Client: The target is a cyclase from Caulobacteraceae: MAKVKGNTPVYELVSEIDVKAPVATVRAILTDFASYPKWTGTARVTEEPDDRTRITYAIQVIFKDGPEKSWVFPGRLTANHPPSGLAWQLGMPGLLVIEMQYRFARANGATRVCHVVKFRGLLPAVMKSRLKRIFQPVMDRTLSDLAVRARQPSRPLRSSPRGRPEKR

The starting minibinder is: SEDITEEEEKALEKEMIKRYRKEFPGKEDKPSLKEVKKYFKAVVKFLKKYNGGKGLSEKEQLKLWEKLRKSEKKVIDDIEKAN

In silico complex, binder last:
Amino acid sequence: MAKVKGNTPVYELVSEIDVKAPVATVRAILTDFASYPKWTGTARVTEEPDDRTRITYAIQVIFKDGPEKSWVFPGRLTANHPPSGLAWQLGMPGLLVIEMQYRFARANGATRVCHVVKFRGLLPAVMKSRLKRIFQPVMDRTLSDLAVRARQPSRPLRSSPRGRPEKR
Amino acid sequence: SEDITEEEEKALEKEMIKRYRKEFPGKEDKPSLKEVKKYFKAVVKFLKKYNGGKGLSEKEQLKLWEKLRKSEKKVIDDIEKAN
Repeated sequence: MAKVKGNTPVYELVSEIDVKAPVATVRAILTDFASYPKWTGTARVTEEPDDRTRITYAIQVIFKDGPEKSWVFPGRLTANHPPSGLAWQLGMPGLLVIEMQYRFARANGATRVCHVVKFRGLLPAVMKSRLKRIFQPVMDRTLSDLAVRARQPSRPLRSSPRGRPEKR
Repeated sequence: SEDITEEEEKALEKEMIKRYRKEFPGKEDKPSLKEVKKYFKAVVKFLKKYNGGKGLSEKEQLKLWEKLRKSEKKVIDDIEKAN
């Protein structure tokens, strides 16, 4: 995305997927924060009890030789504009501000989902490749999980169709 | 490892000073260079704990964010106003 004014660079990562479901369905999944554990292991969003505009956002970073790690960020919802816009902002001014956006477009009975993550502040000036290594896989996996979740009826049926041969 | 390296720490300090001089060209010195350097030291301490991946709980990680915000509130507010 090109900046209209100013010289401050914005580092941006993008992930896209086609989801075979209506926009309203896809959006409902993404805004139902409490149900995230039912369909993805990459992210958790928790609203603060006393201020629903404030959130805690956690992402999972998986290291080959160690336990899974969760990176936790304070934040707030910044846009919730049905049917097309959903965004939140994480971090702290000066050091790192992360703006996470979802955009939705109809396409022949499906939804094109574009997930954009923009980084501002001191860290992206020096650490772009590290930010990409951390965030790009999480973004891609979240969209893949979303596509699987959205193809199910309103309640996902998790079966284990592992054949069990009858033993005699 | 996700720990900040010495090269990254030096690059961040250099970039911070460069941005400070561009954004605050010495009129009111607000924030002052001394305040910005102090903020940078707090940022490095935060990053070493936050990026260390020591199995910190969600509550512990949020406490680190809050500690940084409170200890450097004046500088953070000044940076936010300038942007």

Consultant: All structures and changes in binding discussed here are computed predictions, not measurements.

Client: Rate E58→D: helps, hurts, or neutral? The binder's E58, in helix 3, rests against target T56 and V72.

Consultant: Neutral, by prediction, so the starting design remains the reference. The shorter D58 keeps V72 and trades T56 for a salt bridge with target R44, which may even things out.

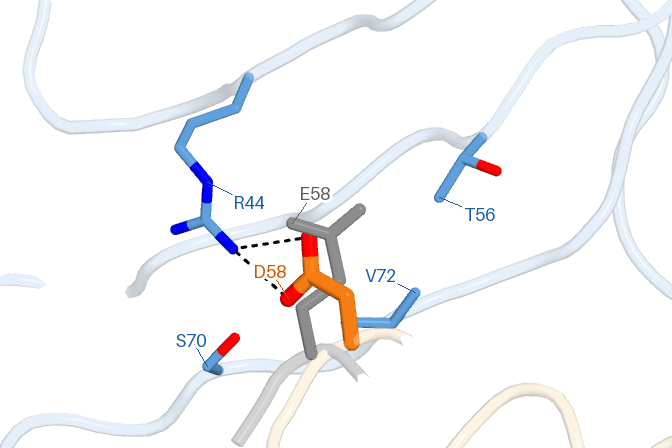
E58→D near target R44, T56 and V72, with the old side chain gray, the new one orange and target residues blue. Here and below, any dashes link polar atoms that lie close in one sampled model; the text goes by what most predictions agree on, which may be fewer bonds.

Client: L12, in helix 1, touches target L122, L123 and V126. Can the L12→D design out-bind the reference?

Consultant: No, it is predicted to fall far short. D12 forms a salt bridge with target R130, but the binder shifts, and its I4, E8 and A11 lose their packing. A carboxylate probably cannot replace leucine against such a hydrophobic patch.

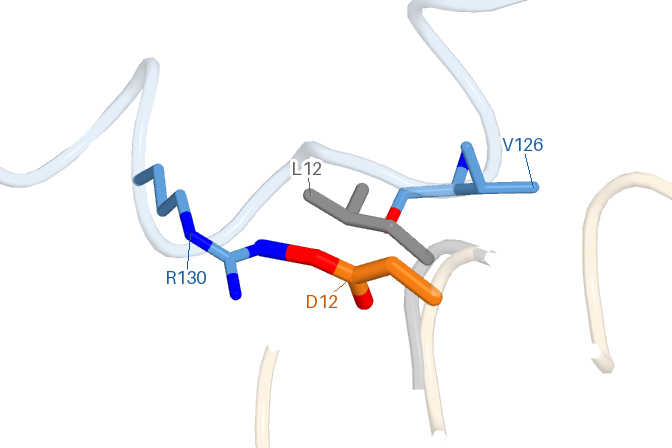
L12→D beside target V126 and R130, with the old binder laid onto the new pose.

Client: Loop residue G53 only grazes target K69. Would the G53→W design outcompete the reference?

Consultant: Plausibly not; they look evenly matched in the prediction. Tryptophan also just brushes K69, so its large ring seems to find little to bury against.

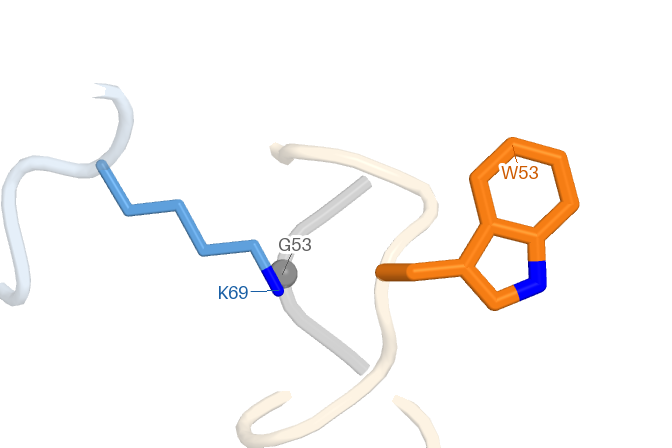
G53→W near target K69.

Client: W65, in helix 3, hydrogen-bonds to the backbone of target V72 and lies against F73, P74, G91 and M92. Is W65→Y predicted to strengthen or weaken binding?

Consultant: To weaken it. Tyrosine keeps F73, P74 and M92 but loses G91 and the hydrogen bond. Tryptophan's larger ring and its NH donor probably fit this site better.

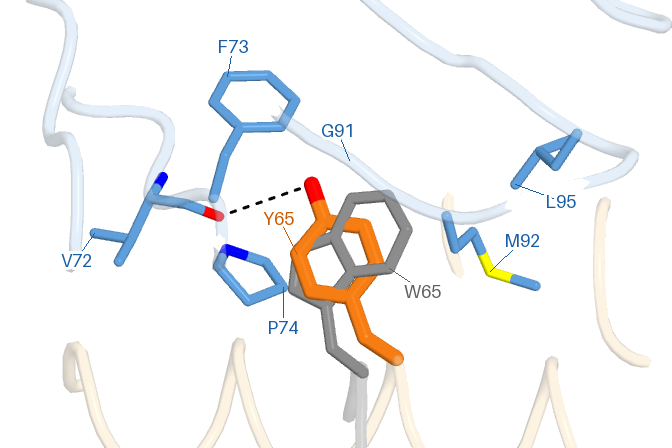
W65→Y among target V72, F73, P74, G91 and M92.

Client: E8, in helix 1, touches target M127 and forms a salt bridge with R130. I'd welcome your opinion on whether E8→K pushes affinity up or down.

Consultant: Down, in the prediction. K8 loses both contacts and merely skims target V126, while the binder's I4 and A11 also come away. Lysine is likely unwelcome beside the positive R130.

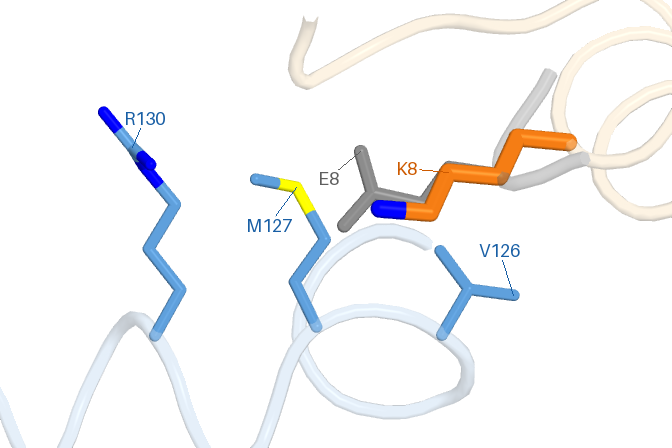
E8→K near target V126, M127 and R130.

Client: Rate L68→V together with E72→Q, both in helix 3. L68 touches target M92, while E72 has no steady contact.

Consultant: The pair is predicted to help, and this design becomes the reference. V68 touches target L95 as well as M92, and Q72 lies against M92 and hydrogen-bonds to the backbone of P93. A neutral amide can donate that bond where a carboxylate cannot, though neither substitution can be credited alone.

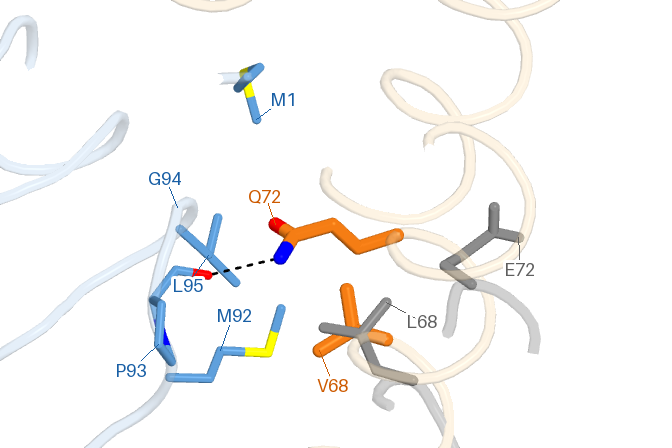
L68→V and E72→Q at target M92, P93 and L95.

Client: Can a design with E58→V and W65→Q out-bind the reference? E58 touches target T56 and V72, and W65 spans V72, F73, P74, G91 and M92.

Consultant: No, its predicted binding is far weaker. V58 keeps only V72. Q65 preserves the V72 hydrogen bond and M92 contact but loses the rest. That suggests the bond cannot stand in for the ring's packing, although V58 may share the blame.

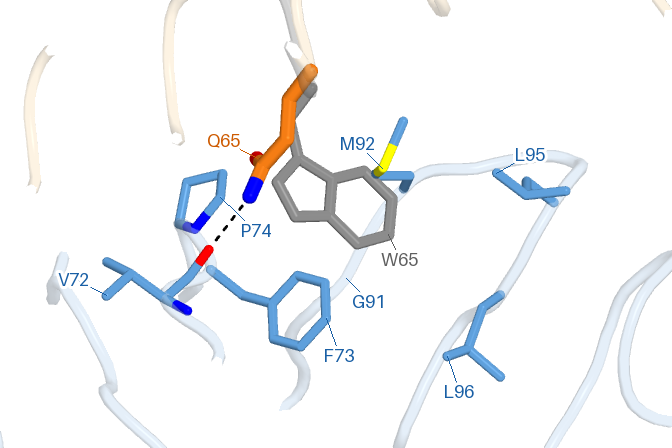
W65→Q with target V72, F73, P74, G91 and M92.

Client: V68 touches target M92 and L95, and the binder's neighboring R69 touches M92. Would a design with V68→A and R69→A outcompete the reference?

Consultant: No, it is expected to lose heavily. A68 reaches only M92, A69 has no lasting contact, and the binder moves. Trimming both side chains probably leaves this hydrophobic loop poorly covered.

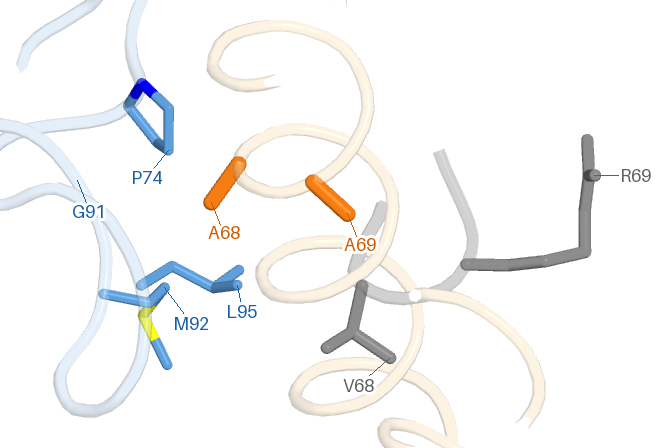
V68→A and R69→A near target M92 and L95, with the old binder laid onto the new pose.

Client: M16, in helix 1, sits against target L122. Is M16→S predicted to strengthen or weaken binding?

Consultant: To weaken it. Serine still touches L122, so the contacts alone don't explain the drop. A small polar side chain may bury the leucine less well, or support the helix less.

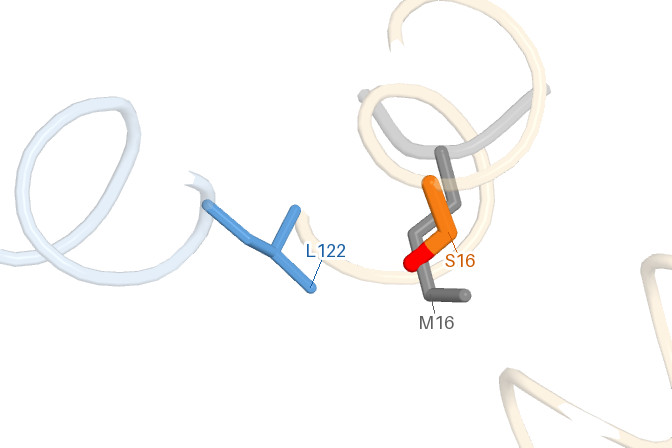
M16→S beside target L122.

Client: E2, in the N-terminal loop, holds target R130 through a salt bridge and a backbone hydrogen bond. Does E2→Q push affinity up or down?

Consultant: Sharply down, by prediction. Q2 keeps the hydrogen bond and touches target F63, but the salt bridge goes. The binder repositions, and its D3 lets go of R130. With glutamine so similar in size, the charge is the likely anchor.

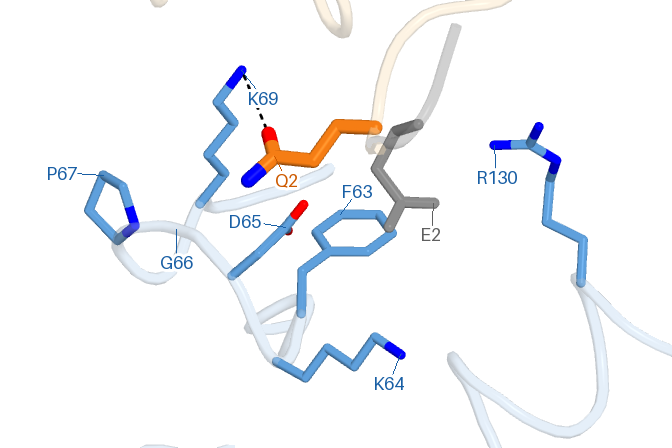
E2→Q near target F63 and R130.

Client: Rate Q61→Y. In helix 3, Q61 hydrogen-bonds to the backbone of target S70 and V72 and leans on V72.

Consultant: It is predicted to hurt badly. No reliable bound arrangement emerges, so the new contacts are unknown. The ring may simply be too bulky to sit against this strand.

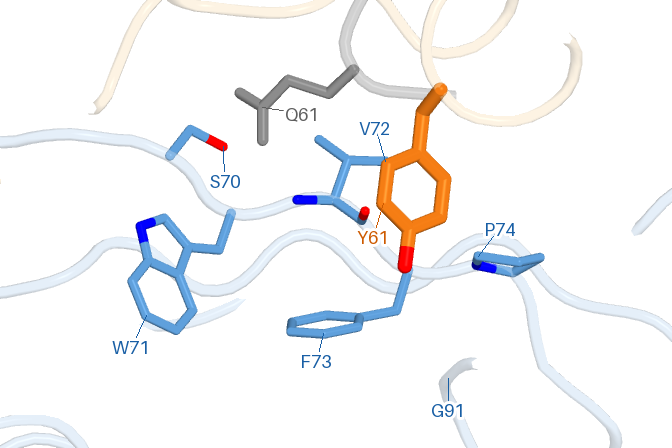
Q61→Y by target S70, W71 and V72.

Client: Y50, in helix 2, touches target W71 and V72 and hydrogen-bonds to the V72 backbone. Can the Y50→F design out-bind the reference?

Consultant: Yes, it is predicted to, and it becomes the reference, carrying V68 and Q72 along. F50 gives up the hydrogen bond but adds target F73 to its packing. Without the hydroxyl, the ring probably settles better among these nonpolar side chains.

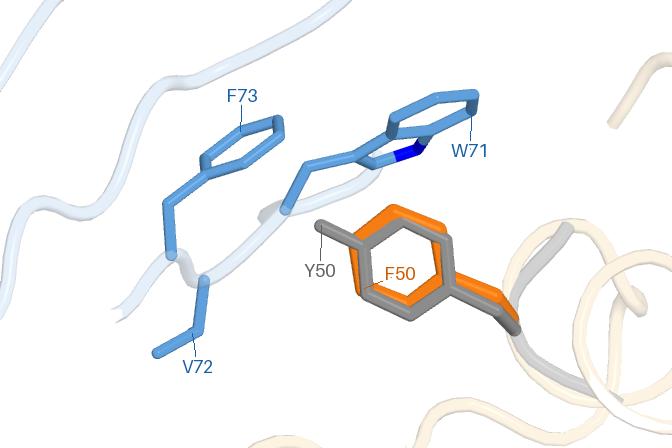
Y50→F against target W71, V72 and F73.

Client: R19, in helix 1, hydrogen-bonds to the backbone of target G121 and touches L122. Would the R19→Y design outcompete the reference?

Consultant: Plausibly not; the prediction has them level, so R19 stays. Tyrosine keeps L122 without the hydrogen bond, suggesting that the bond is dispensable or the ring makes up for it.

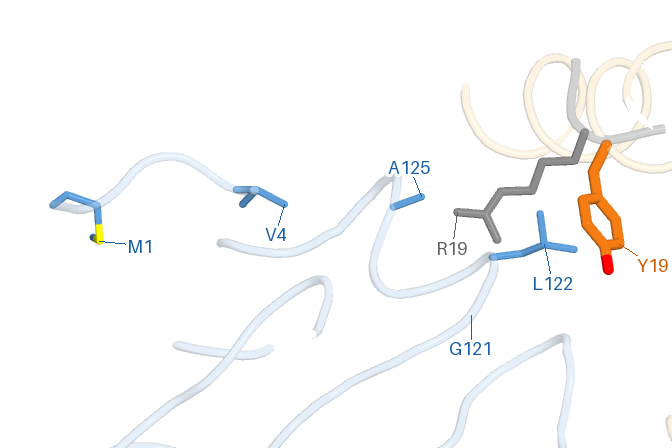
R19→Y near target G121 and L122.

Client: Loop residue D29 has no steady target contact. N51, in helix 2, makes a backbone hydrogen bond with target K69 and touches W71. Are D29→N and N51→Q together predicted to strengthen or weaken binding?

Consultant: To weaken it. Q51 keeps the same partners and N29 still has none, so the contacts offer no explanation, and either substitution could be responsible.

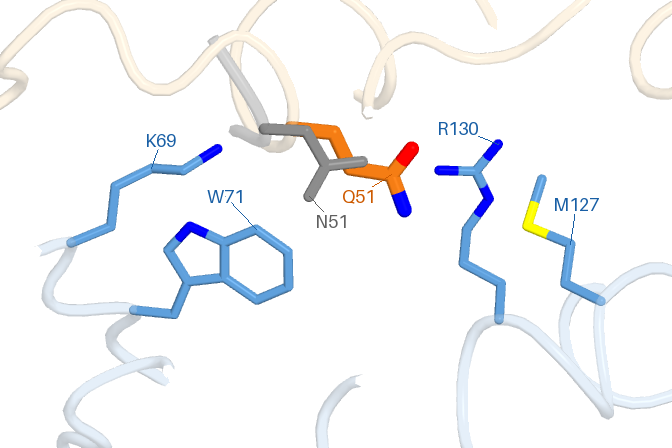
N51→Q beside target K69 and W71.

Client: I'd welcome your opinion on whether S1→N with Q61→V moves affinity up or down. S1 has no stable contact, while Q61 hydrogen-bonds to target S70 and V72.

Consultant: Neither direction, the prediction suggests, and the reference stands. N1 stays free, and V61 touches V72 without the hydrogen bonds. Valine suits this site where tyrosine does not, so size may matter more here than hydrogen bonding.

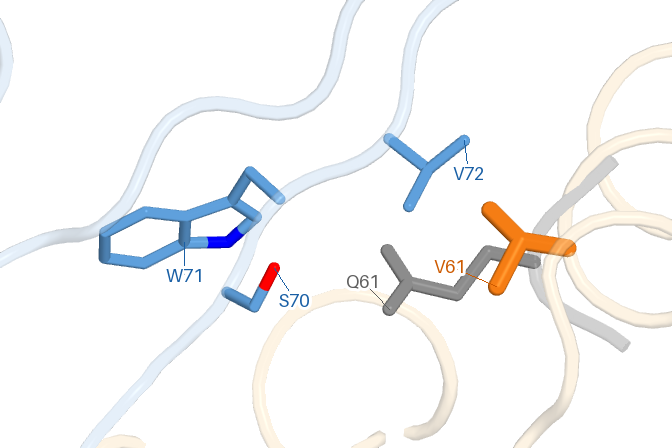
Q61→V by target S70, W71 and V72.

Client: Rate E23→L. E23, in helix 1, makes no lasting contact with the target.

Consultant: It is predicted to hurt. Leucine makes none either, so direct contacts don't account for this. Swapping a charge for a hydrophobic side chain might unsettle the binder itself.

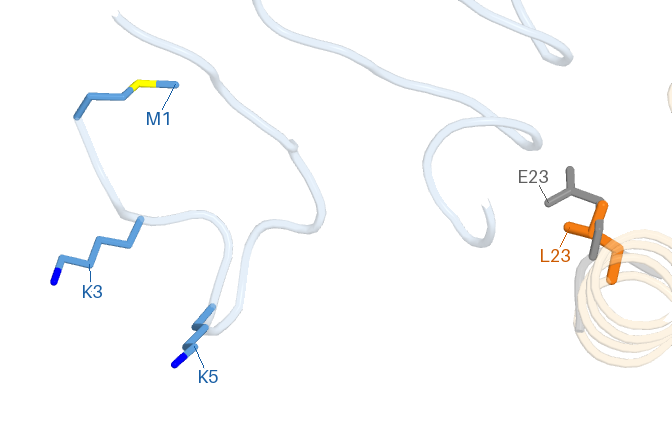
E23→L with target M1, K3 and K5.

Client: E15, in helix 1, lies along target L122, A125 and V126, and E58 touches T56 and V72. Can a design with E15→Q and E58→K out-bind the reference?

Consultant: No, it trails far behind in the prediction. Q15 keeps only V126, K58 keeps its partners, and the binder shifts. Lost helix packing or a positive charge near target R44 could contribute; the pair doesn't separate them.

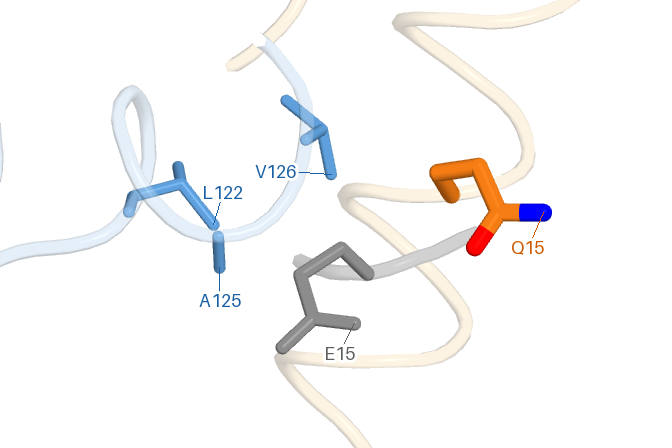
E15→Q near target L122, A125 and V126.

Client: Would S1→N alone, at that unengaged N-terminal position, outcompete the reference?

Consultant: Plausibly not; predicted binding is about equal. N1 finds no steady partner either, which suggests that Q61→V is also close to neutral in the earlier pair.

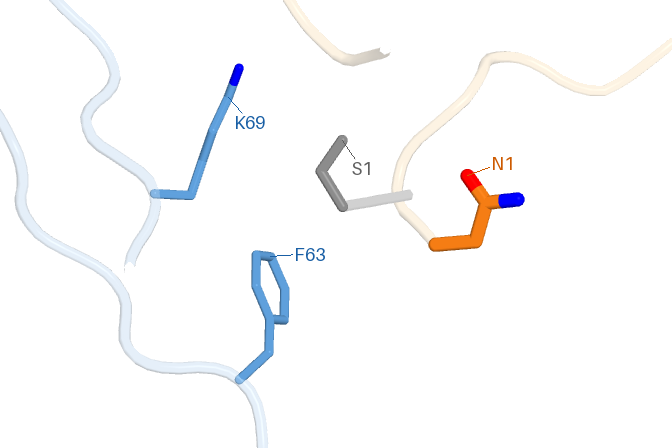
S1→N with target F63 and K69.

Client: Which design is best overall?

Consultant: The one carrying Y50→F, L68→V and E72→Q, predicted to bind far better than the start through a confidently modelled interface: SEDITEEEEKALEKEMIKRYRKEFPGKEDKPSLKEVKKYFKAVVKFLKKFNGGKGLSEKEQLKLWEKVRKSQKKVIDDIEKAN

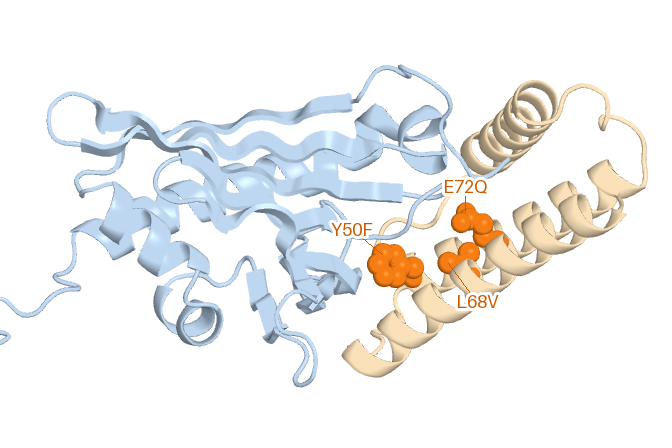
The final complex, with the target pale blue, the binder pale orange and side chains that differ from the start as orange spheres.

Client: What does this target want from a binder?

Consultant: The predictions favor acidic side chains at binder positions 2 and 8, facing target R130, and hydrophobic ones at 12 and 16, against the helix bearing L122 and V126. They favor phenylalanine at 50 against target W71, V72 and F73, and tryptophan at 65 for both broad packing and a backbone hydrogen bond. The target's M92 to L95 loop is best covered by V68 and Q72 together, with R69 retained.

Positions 1, 19 and 53 tolerate the substitutions tried, as do 58 with aspartate and, apparently, 61 with valine. The predictions argue against removing or reversing the negative charges near R130, putting aspartate at 12 or serine at 16, shrinking W65, placing tyrosine at 61, or trimming 68 and 69 together. They also favor keeping E23, even though it has no steady hold on the target.